# Side-chain replacements in an antibody Fv against a TOBE domain

The target was a TOBE domain-containing protein from Actinomycetota.

Target sequence: MRLSARNQLSASVYEVIHGEVMSTVKVRLPDGQHLTAAITKDAAVELDVAAGDEVIVIVKSTEVMIAKPD

Starting Fv, with VH and VL each numbered sequentially: VH: QVQLQESGPGLVKPSETLSLTCTVSGGSISGHYWSWIRQPPGKGLEWIGYINRLGRKNYNPSLKSRVTISVDTAKNQFSLNLNSVTAADTAVYYCARSRKIIANGKIIGFFLDVWGQGTPVTVSS VL: DIVMTQSPLSLPVTPGEPASMSCRSSQSVVDDIGVNLLDWYLQKPGQSPQLLIYLASKRFSGVSDRFSGSGSGTNFTLKISRVEAEDVGVYYCMQSLQEPLTFGPGTKVDIK

Folding the sequences together gives this model.
Amino acid sequence: MRLSARNQLSASVYEVIHGEVMSTVKVRLPDGQHLTAAITKDAAVELDVAAGDEVIVIVKSTEVMIAKPD
Amino acid sequence: QVQLQESGPGLVKPSETLSLTCTVSGGSISGHYWSWIRQPPGKGLEWIGYINRLGRKNYNPSLKSRVTISVDTAKNQFSLNLNSVTAADTAVYYCARSRKIIANGKIIGFFLDVWGQGTPVTVSS
Amino acid sequence: DIVMTQSPLSLPVTPGEPASMSCRSSQSVVDDIGVNLLDWYLQKPGQSPQLLIYLASKRFSGVSDRFSGSGSGTNFTLKISRVEAEDVGVYYCMQSLQEPLTFGPGTKVDIK
């Protein structure tokens, strides 16, 4: 069965880096792991994304890749 | 560590304007929303409104006609003006930092993670 | 406006025992992606409110794991697994799905 629902992960922003056209938003998951998102600079500025904001990270199931260690 | 401190007169006469300032220390006013909340004696909490550094704001409709919230990023402060006060405006006034909850490229909610100490205001002749 | 209600309004407790209180909203406080926009705040006597729980169930940094939040939609619960003397105060729920942001009337927790 293929679910249309996206994977949703609650995370806290710890760093925002603005490039010329894109911004990098670095987030920390509850277990301490990190994720990095790239969004347009215009979006990041419009939302005024800042350290300490909470984000819901949404990932399509078809974009998740898994690999067996070793 | 971010700290918030309210300041302003503790006594205001009826029909005058209540003016309060919240000073932010240990962090920048930029990047967040900033709320005012009040609590009448022995009663619950009422959200007054919020503002961010870009001038985006919203006010509780119950107070909207009398309320102005402003921000001064250079002083790291935000302020509340409440016009035409009555005894019903007697309360402790709090400022608070409103963190954003962001999903799908929009703000979907807030949580108030840092609060000021509160400043009591009495409206009396 | 979304009206928040809380029960009980007064909750006498015995130290060391569990406590539970509820919060209800007049309409769903769930956004389009299924996130519950519901917070819990504690106001200890003589102090300003402090955040305990946000997103219905996430404990804020530094909050004891004795506190837990649960629920969805219109019904939410805050539990204290073992009450301590410093837990005395008024507990408020708040929704942020819609402006104006609205608080419940509070549950006052006192030692018996």

All structures and effects on binding described here came from computational prediction, not from laboratory measurement.

## VH p.Leu54Phe

The first variant carried VH p.Leu54Phe, and predicted binding improved. In CDR-H2, leucine had only grazed target Val45, whereas phenylalanine rested against target Asp48. The broad ring probably reached surface that leucine could not cover. This variant became the template, the design on which further replacements were made.

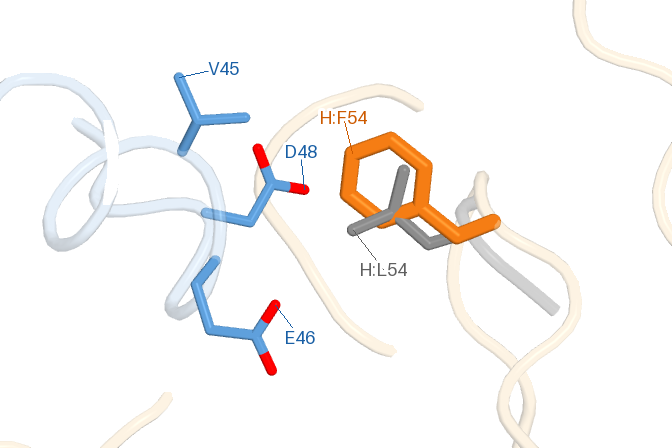
VH p.Leu54Phe, with the old side chain in gray, the new one in orange, and target Val45, Glu46 and Asp48 in blue. In every panel, a dashed line is a polar contact in that particular model; the text counts only contacts that most of the models share.

## VH p.Gly31Arg

Computed binding strength for VH p.Gly31Arg was lower than for the template. Arginine in CDR-H1 lay against target Ala50 but gave up glycine's backbone hydrogen bond to target Asp48. Hydrogen bonds from VH Arg99 to target Ala51 and from the VH Lys100 backbone to target Asp53 also disappeared, suggesting that the added bulk shifted the binder. Glycine was kept.

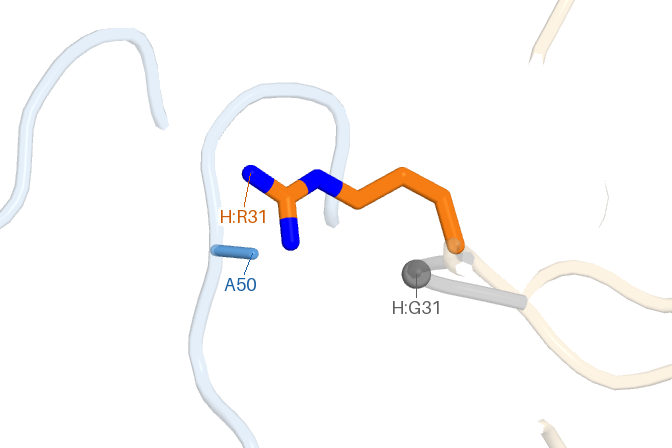
VH p.Gly31Arg beside target Ala50, with the earlier binder superimposed on the new pose.

## VH p.Arg56Asn

The model suggested that VH p.Arg56Asn left affinity about where it was. The CDR-H2 arginine had formed a salt bridge with target Glu46, while asparagine found no lasting partner. The bridge apparently contributed little, as is common when water competes for the charges. The template was unchanged.

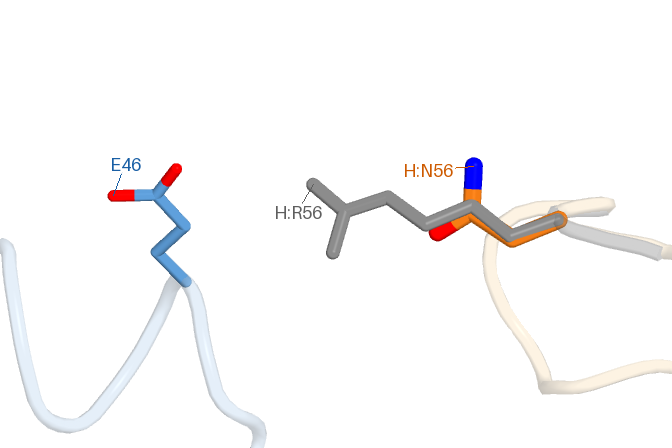
VH p.Arg56Asn with target Glu46.

## VH p.Asn104Met + VL p.Tyr54Phe

VH p.Asn104Met + VL p.Tyr54Phe were introduced together, and the predicted outcome was an improvement. In CDR-H3, asparagine had scarcely reached target Ile58, whereas the flexible, nonpolar methionine settled against target Leu3 and Ile58. In the VL framework, removing the tyrosine hydroxyl cost a hydrogen bond to target Glu54 but preserved the ring's contact. Neither replacement could be credited alone, and both entered the template.

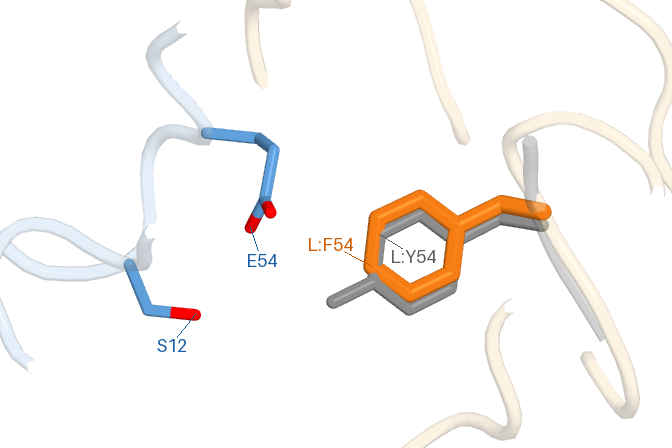
VL p.Tyr54Phe with target Ser12 and Glu54.

## VH p.Phe54Ala

Modelled binding for VH p.Phe54Ala was far weaker than for the template. Alanine removed the ring that had covered target Asp48, and the complex could not be placed reliably. The new contacts were therefore unknown, but the result, like that for leucine, fitted a need for a broad side chain. Phenylalanine stayed.

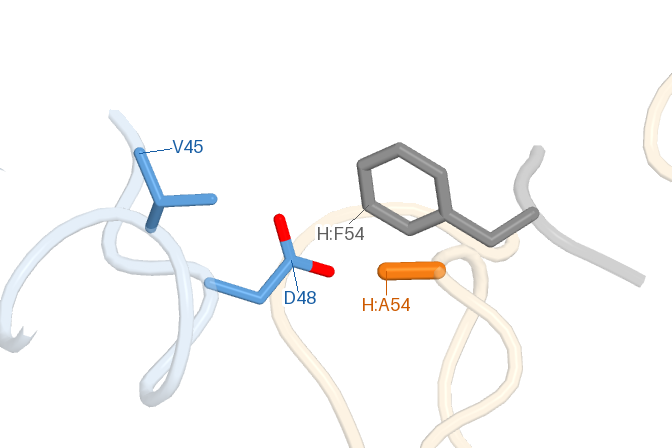
VH p.Phe54Ala with target Val45 and Asp48.

## VH p.Ile102Thr

According to the model, VH p.Ile102Thr left affinity much lower than before. Threonine retained this CDR-H3 position's contact with target Leu47 and its backbone hydrogen bonds to target Glu54 and Ile56. Only the bond from the VH Lys100 backbone to target Asp53 was lost, so the contacts hardly explained so large a drop. A smaller, polar side chain may have suited the nonpolar surroundings poorly. Isoleucine was retained.

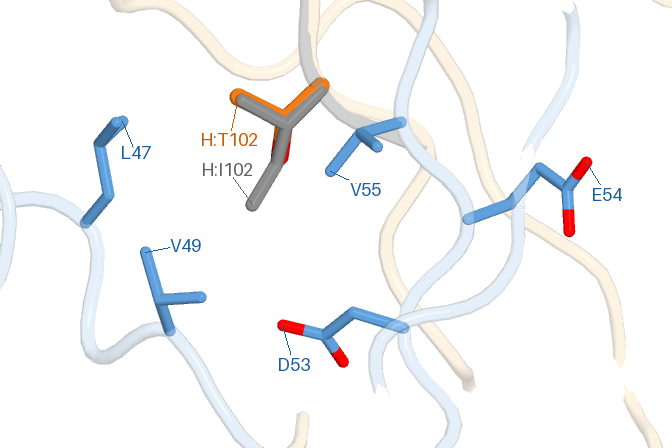
VH p.Ile102Thr among target Leu47, Val49, Asp53, Glu54 and Val55.

## VH p.Gly105Trp

The next replacement was VH p.Gly105Trp, and predicted binding rose. Glycine had merely brushed target Leu47. Tryptophan spread across target Val25, Ala37, Ile39 and Leu47, and nearby VH Ile107 also gained contact with that leucine. The indole probably let CDR-H3 bury a hydrophobic patch between the target's strands and helix. This variant became the template.

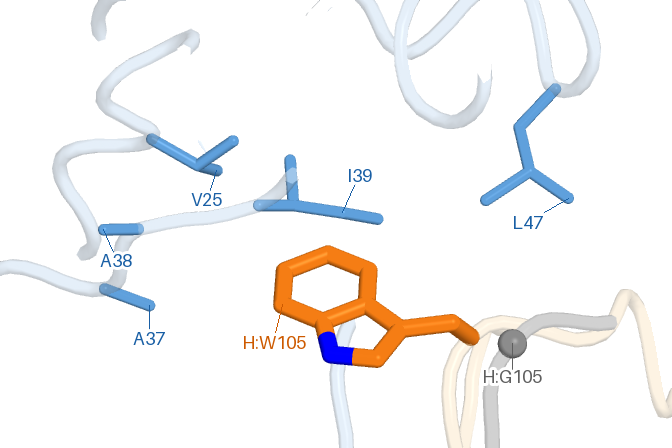
VH p.Gly105Trp with target Val25, Ala37, Ala38, Ile39 and Leu47.

## VH p.Arg53His + VH p.Met104Lys

Expected binding strength for VH p.Arg53His + VH p.Met104Lys fell far below the template's. Histidine in CDR-H2 made a hydrogen bond to target Asp48 in place of arginine's salt bridge. Lysine still touched target Ile58, but brought a charge to a nonpolar contact. VH Ile102 and VH Ile107 also lost their packing against target Val49 and Leu47, respectively. Either replacement could have contributed, and neither was kept.

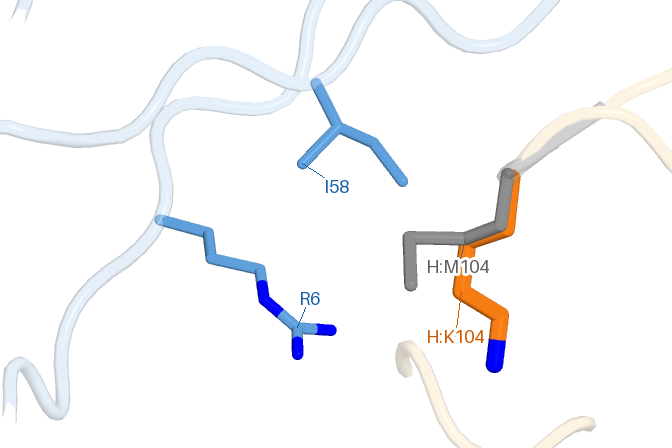
VH p.Met104Lys with target Arg6 and Ile58.

## VH p.Gly31Pro + VH p.Ile101Asn

The binder received VH p.Gly31Pro + VH p.Ile101Asn, and computed binding declined steeply. Like arginine before it, proline touched target Ala50 and lacked the backbone hydrogen bond to target Asp48. Its ring restricts the backbone and leaves no amide hydrogen. VH residue 101 only skimmed target Glu54 in either form, although it might have influenced the shape of CDR-H3. The effects could not be separated, and the template stood.

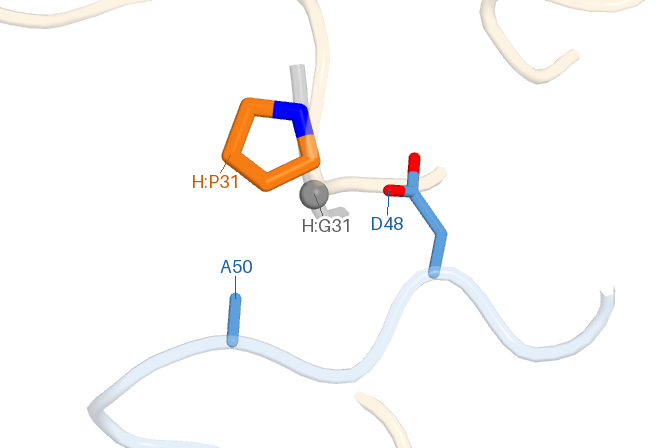
VH p.Gly31Pro with target Asp48 and Ala50.

## VH p.Trp105Leu

The model indicated that VH p.Trp105Leu left affinity roughly unchanged. Leucine kept contact with target Ile39 and Leu47, and exchanged target Val25 and Ala37 for Ala43. The patch thus seemed to need a sizeable hydrophobic group, though not necessarily an aromatic one. Tryptophan remained in the template.

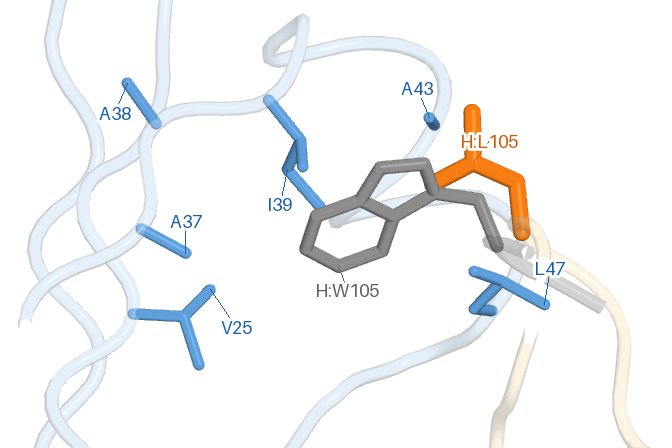
VH p.Trp105Leu with target Val25, Ala37, Ala38, Ile39, Ala43 and Leu47.

## VL p.Val30Glu

Predicted binding for VL p.Val30Glu was about level with the template. Neither valine nor glutamate at this CDR-L1 position engaged the target consistently, which probably explained why the charge was tolerated. The replacement was not carried forward.

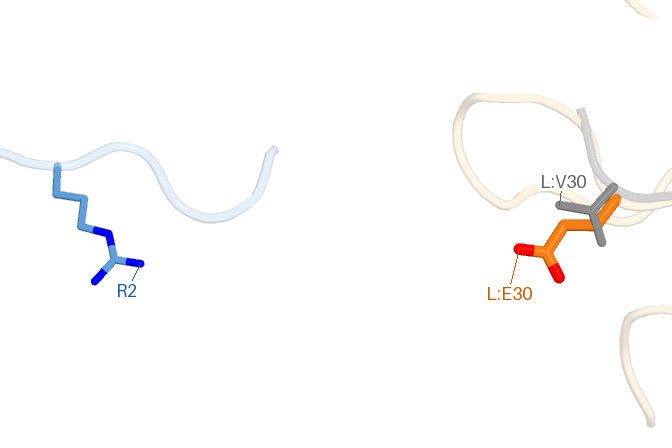
VL p.Val30Glu with target Arg2.

## VH p.Ile102Gly + VL p.Val30Ile

With VH p.Ile102Gly + VL p.Val30Ile, the modelled outcome was a large decline in binding. VH Ile102 had rested against target Val49 while pairing its backbone with target Glu54 and Ile56, but the variant gave no trustworthy arrangement to compare. Glycine, which removes the side chain and loosens the backbone, was the likelier cause, since VL position 30 had tolerated glutamate while VH position 102 had been sensitive to threonine. Both replacements were dropped.

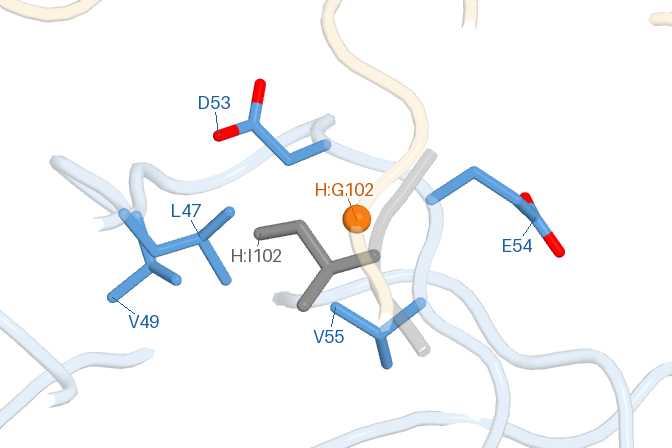
VH p.Ile102Gly with target Leu47, Val49, Asp53, Glu54 and Val55.

## VH p.Gly31Thr + VH p.Phe54Leu

The model suggested that VH p.Gly31Thr + VH p.Phe54Leu lowered affinity. Threonine traded the backbone hydrogen bond to target Asp48 for contact with target Ala50, and leucine lost the ring's packing on target Asp48. Both changes echoed earlier comparisons, but their shares of the decline were unknown. The template was retained.

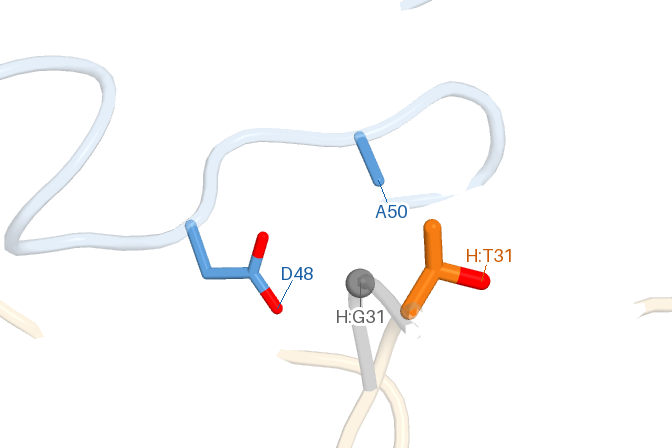
VH p.Gly31Thr with target Asp48 and Ala50.

## VH p.Arg53Thr

Computed binding for VH p.Arg53Thr was weaker than for the template. The short, neutral threonine made no stable contact where arginine had formed a salt bridge with target Asp48. VH Lys100 gained packing on that aspartate, but VH Trp105 lost target Val25 and VH Ile107 lost target Leu47. This bridge may therefore have helped to seat the wider interface, and arginine stayed.

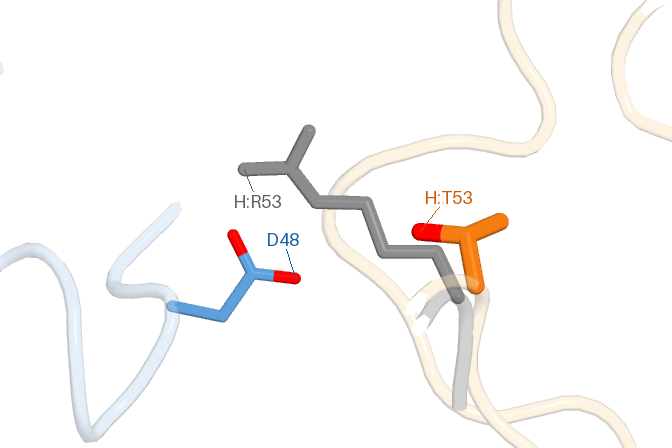
VH p.Arg53Thr with target Asp48.

## VH p.His32Gln

VH p.His32Gln was made in CDR-H1, with essentially no change in predicted binding. Histidine and glutamine both sat at the fringe of target Asp48, Ala50, Ala51 and Asp53, so exchanging one polar group for another probably disturbed little. The template kept histidine.

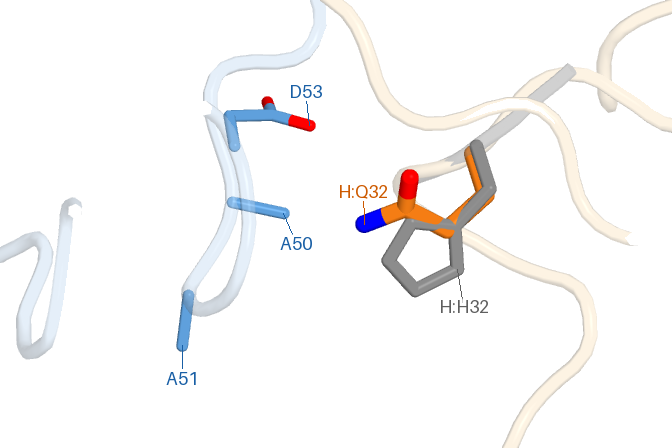
VH p.His32Gln with target Ala50, Ala51 and Asp53.

## VH p.Phe54Tyr + VL p.Lys58Gln

In the model, VH p.Phe54Tyr + VL p.Lys58Gln left affinity far lower than before. Tyrosine added a hydroxyl to the ring that had lain on target Asp48, and glutamine removed the CDR-L2 charge that had paired with target Glu54. The variant's placement was too uncertain to reveal new contacts, and neither replacement was tested alone. Neither was adopted.

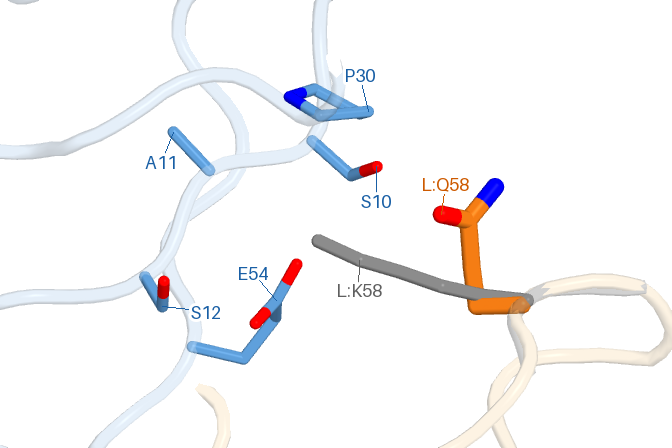
VL p.Lys58Gln with target Ser10, Ala11, Ser12, Pro30 and Glu54, with the variant superimposed on the template's pose.

## The resulting design

The best design carried VH p.Leu54Phe + VH p.Asn104Met + VH p.Gly105Trp + VL p.Tyr54Phe. Its predicted binding was far better than that of the starting Fv, and its interface was modelled with moderate confidence.

Final sequence: VH: QVQLQESGPGLVKPSETLSLTCTVSGGSISGHYWSWIRQPPGKGLEWIGYINRFGRKNYNPSLKSRVTISVDTAKNQFSLNLNSVTAADTAVYYCARSRKIIAMWKIIGFFLDVWGQGTPVTVSS VL: DIVMTQSPLSLPVTPGEPASMSCRSSQSVVDDIGVNLLDWYLQKPGQSPQLLIFLASKRFSGVSDRFSGSGSGTNFTLKISRVEAEDVGVYYCMQSLQEPLTFGPGTKVDIK

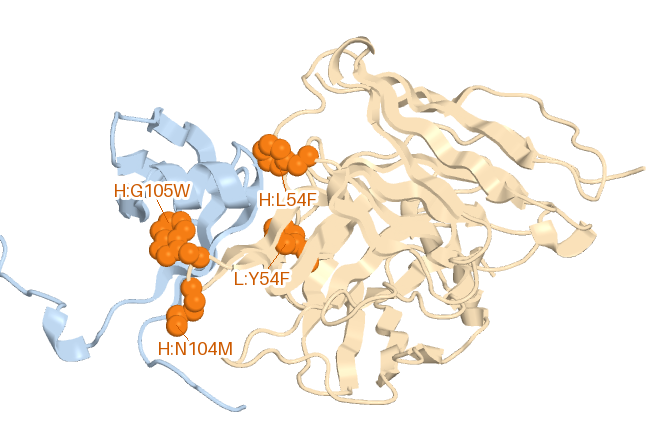
The whole final complex, with the target in pale blue, the binder in pale orange and the side chains that differ from the start as orange spheres.

## What the target wanted from a binder

The predictions favored a CDR-H3 that paired its backbone with the target strand at Glu54 and Ile56 and covered the neighboring nonpolar surface. That meant isoleucine at VH 102 and a substantial hydrophobic residue, tryptophan or leucine, at VH 105 against target Ile39 and Leu47. Methionine at VH 104, over target Ile58, and phenylalanine at VL 54 were favored as a pair.

Around target Asp48, the preferred residues were glycine at VH 31 for its backbone hydrogen bond, arginine at VH 53 for its charge, and phenylalanine at VH 54 for its ring. VH Lys100 and VL Lys58 supplied positive partners for target Asp53 and Glu54, although their individual importance was not isolated.

VH positions 32 and 56 and VL position 30 each tolerated a replacement without benefit. The predictions argued against adding a side chain at VH 31, shrinking VH 54, removing the charge at VH 53, or making VH 102 small or polar. Lysine at VH 104, asparagine at VH 101, tyrosine at VH 54 and glutamine at VL 58 also warranted caution, though each appeared only alongside another replacement.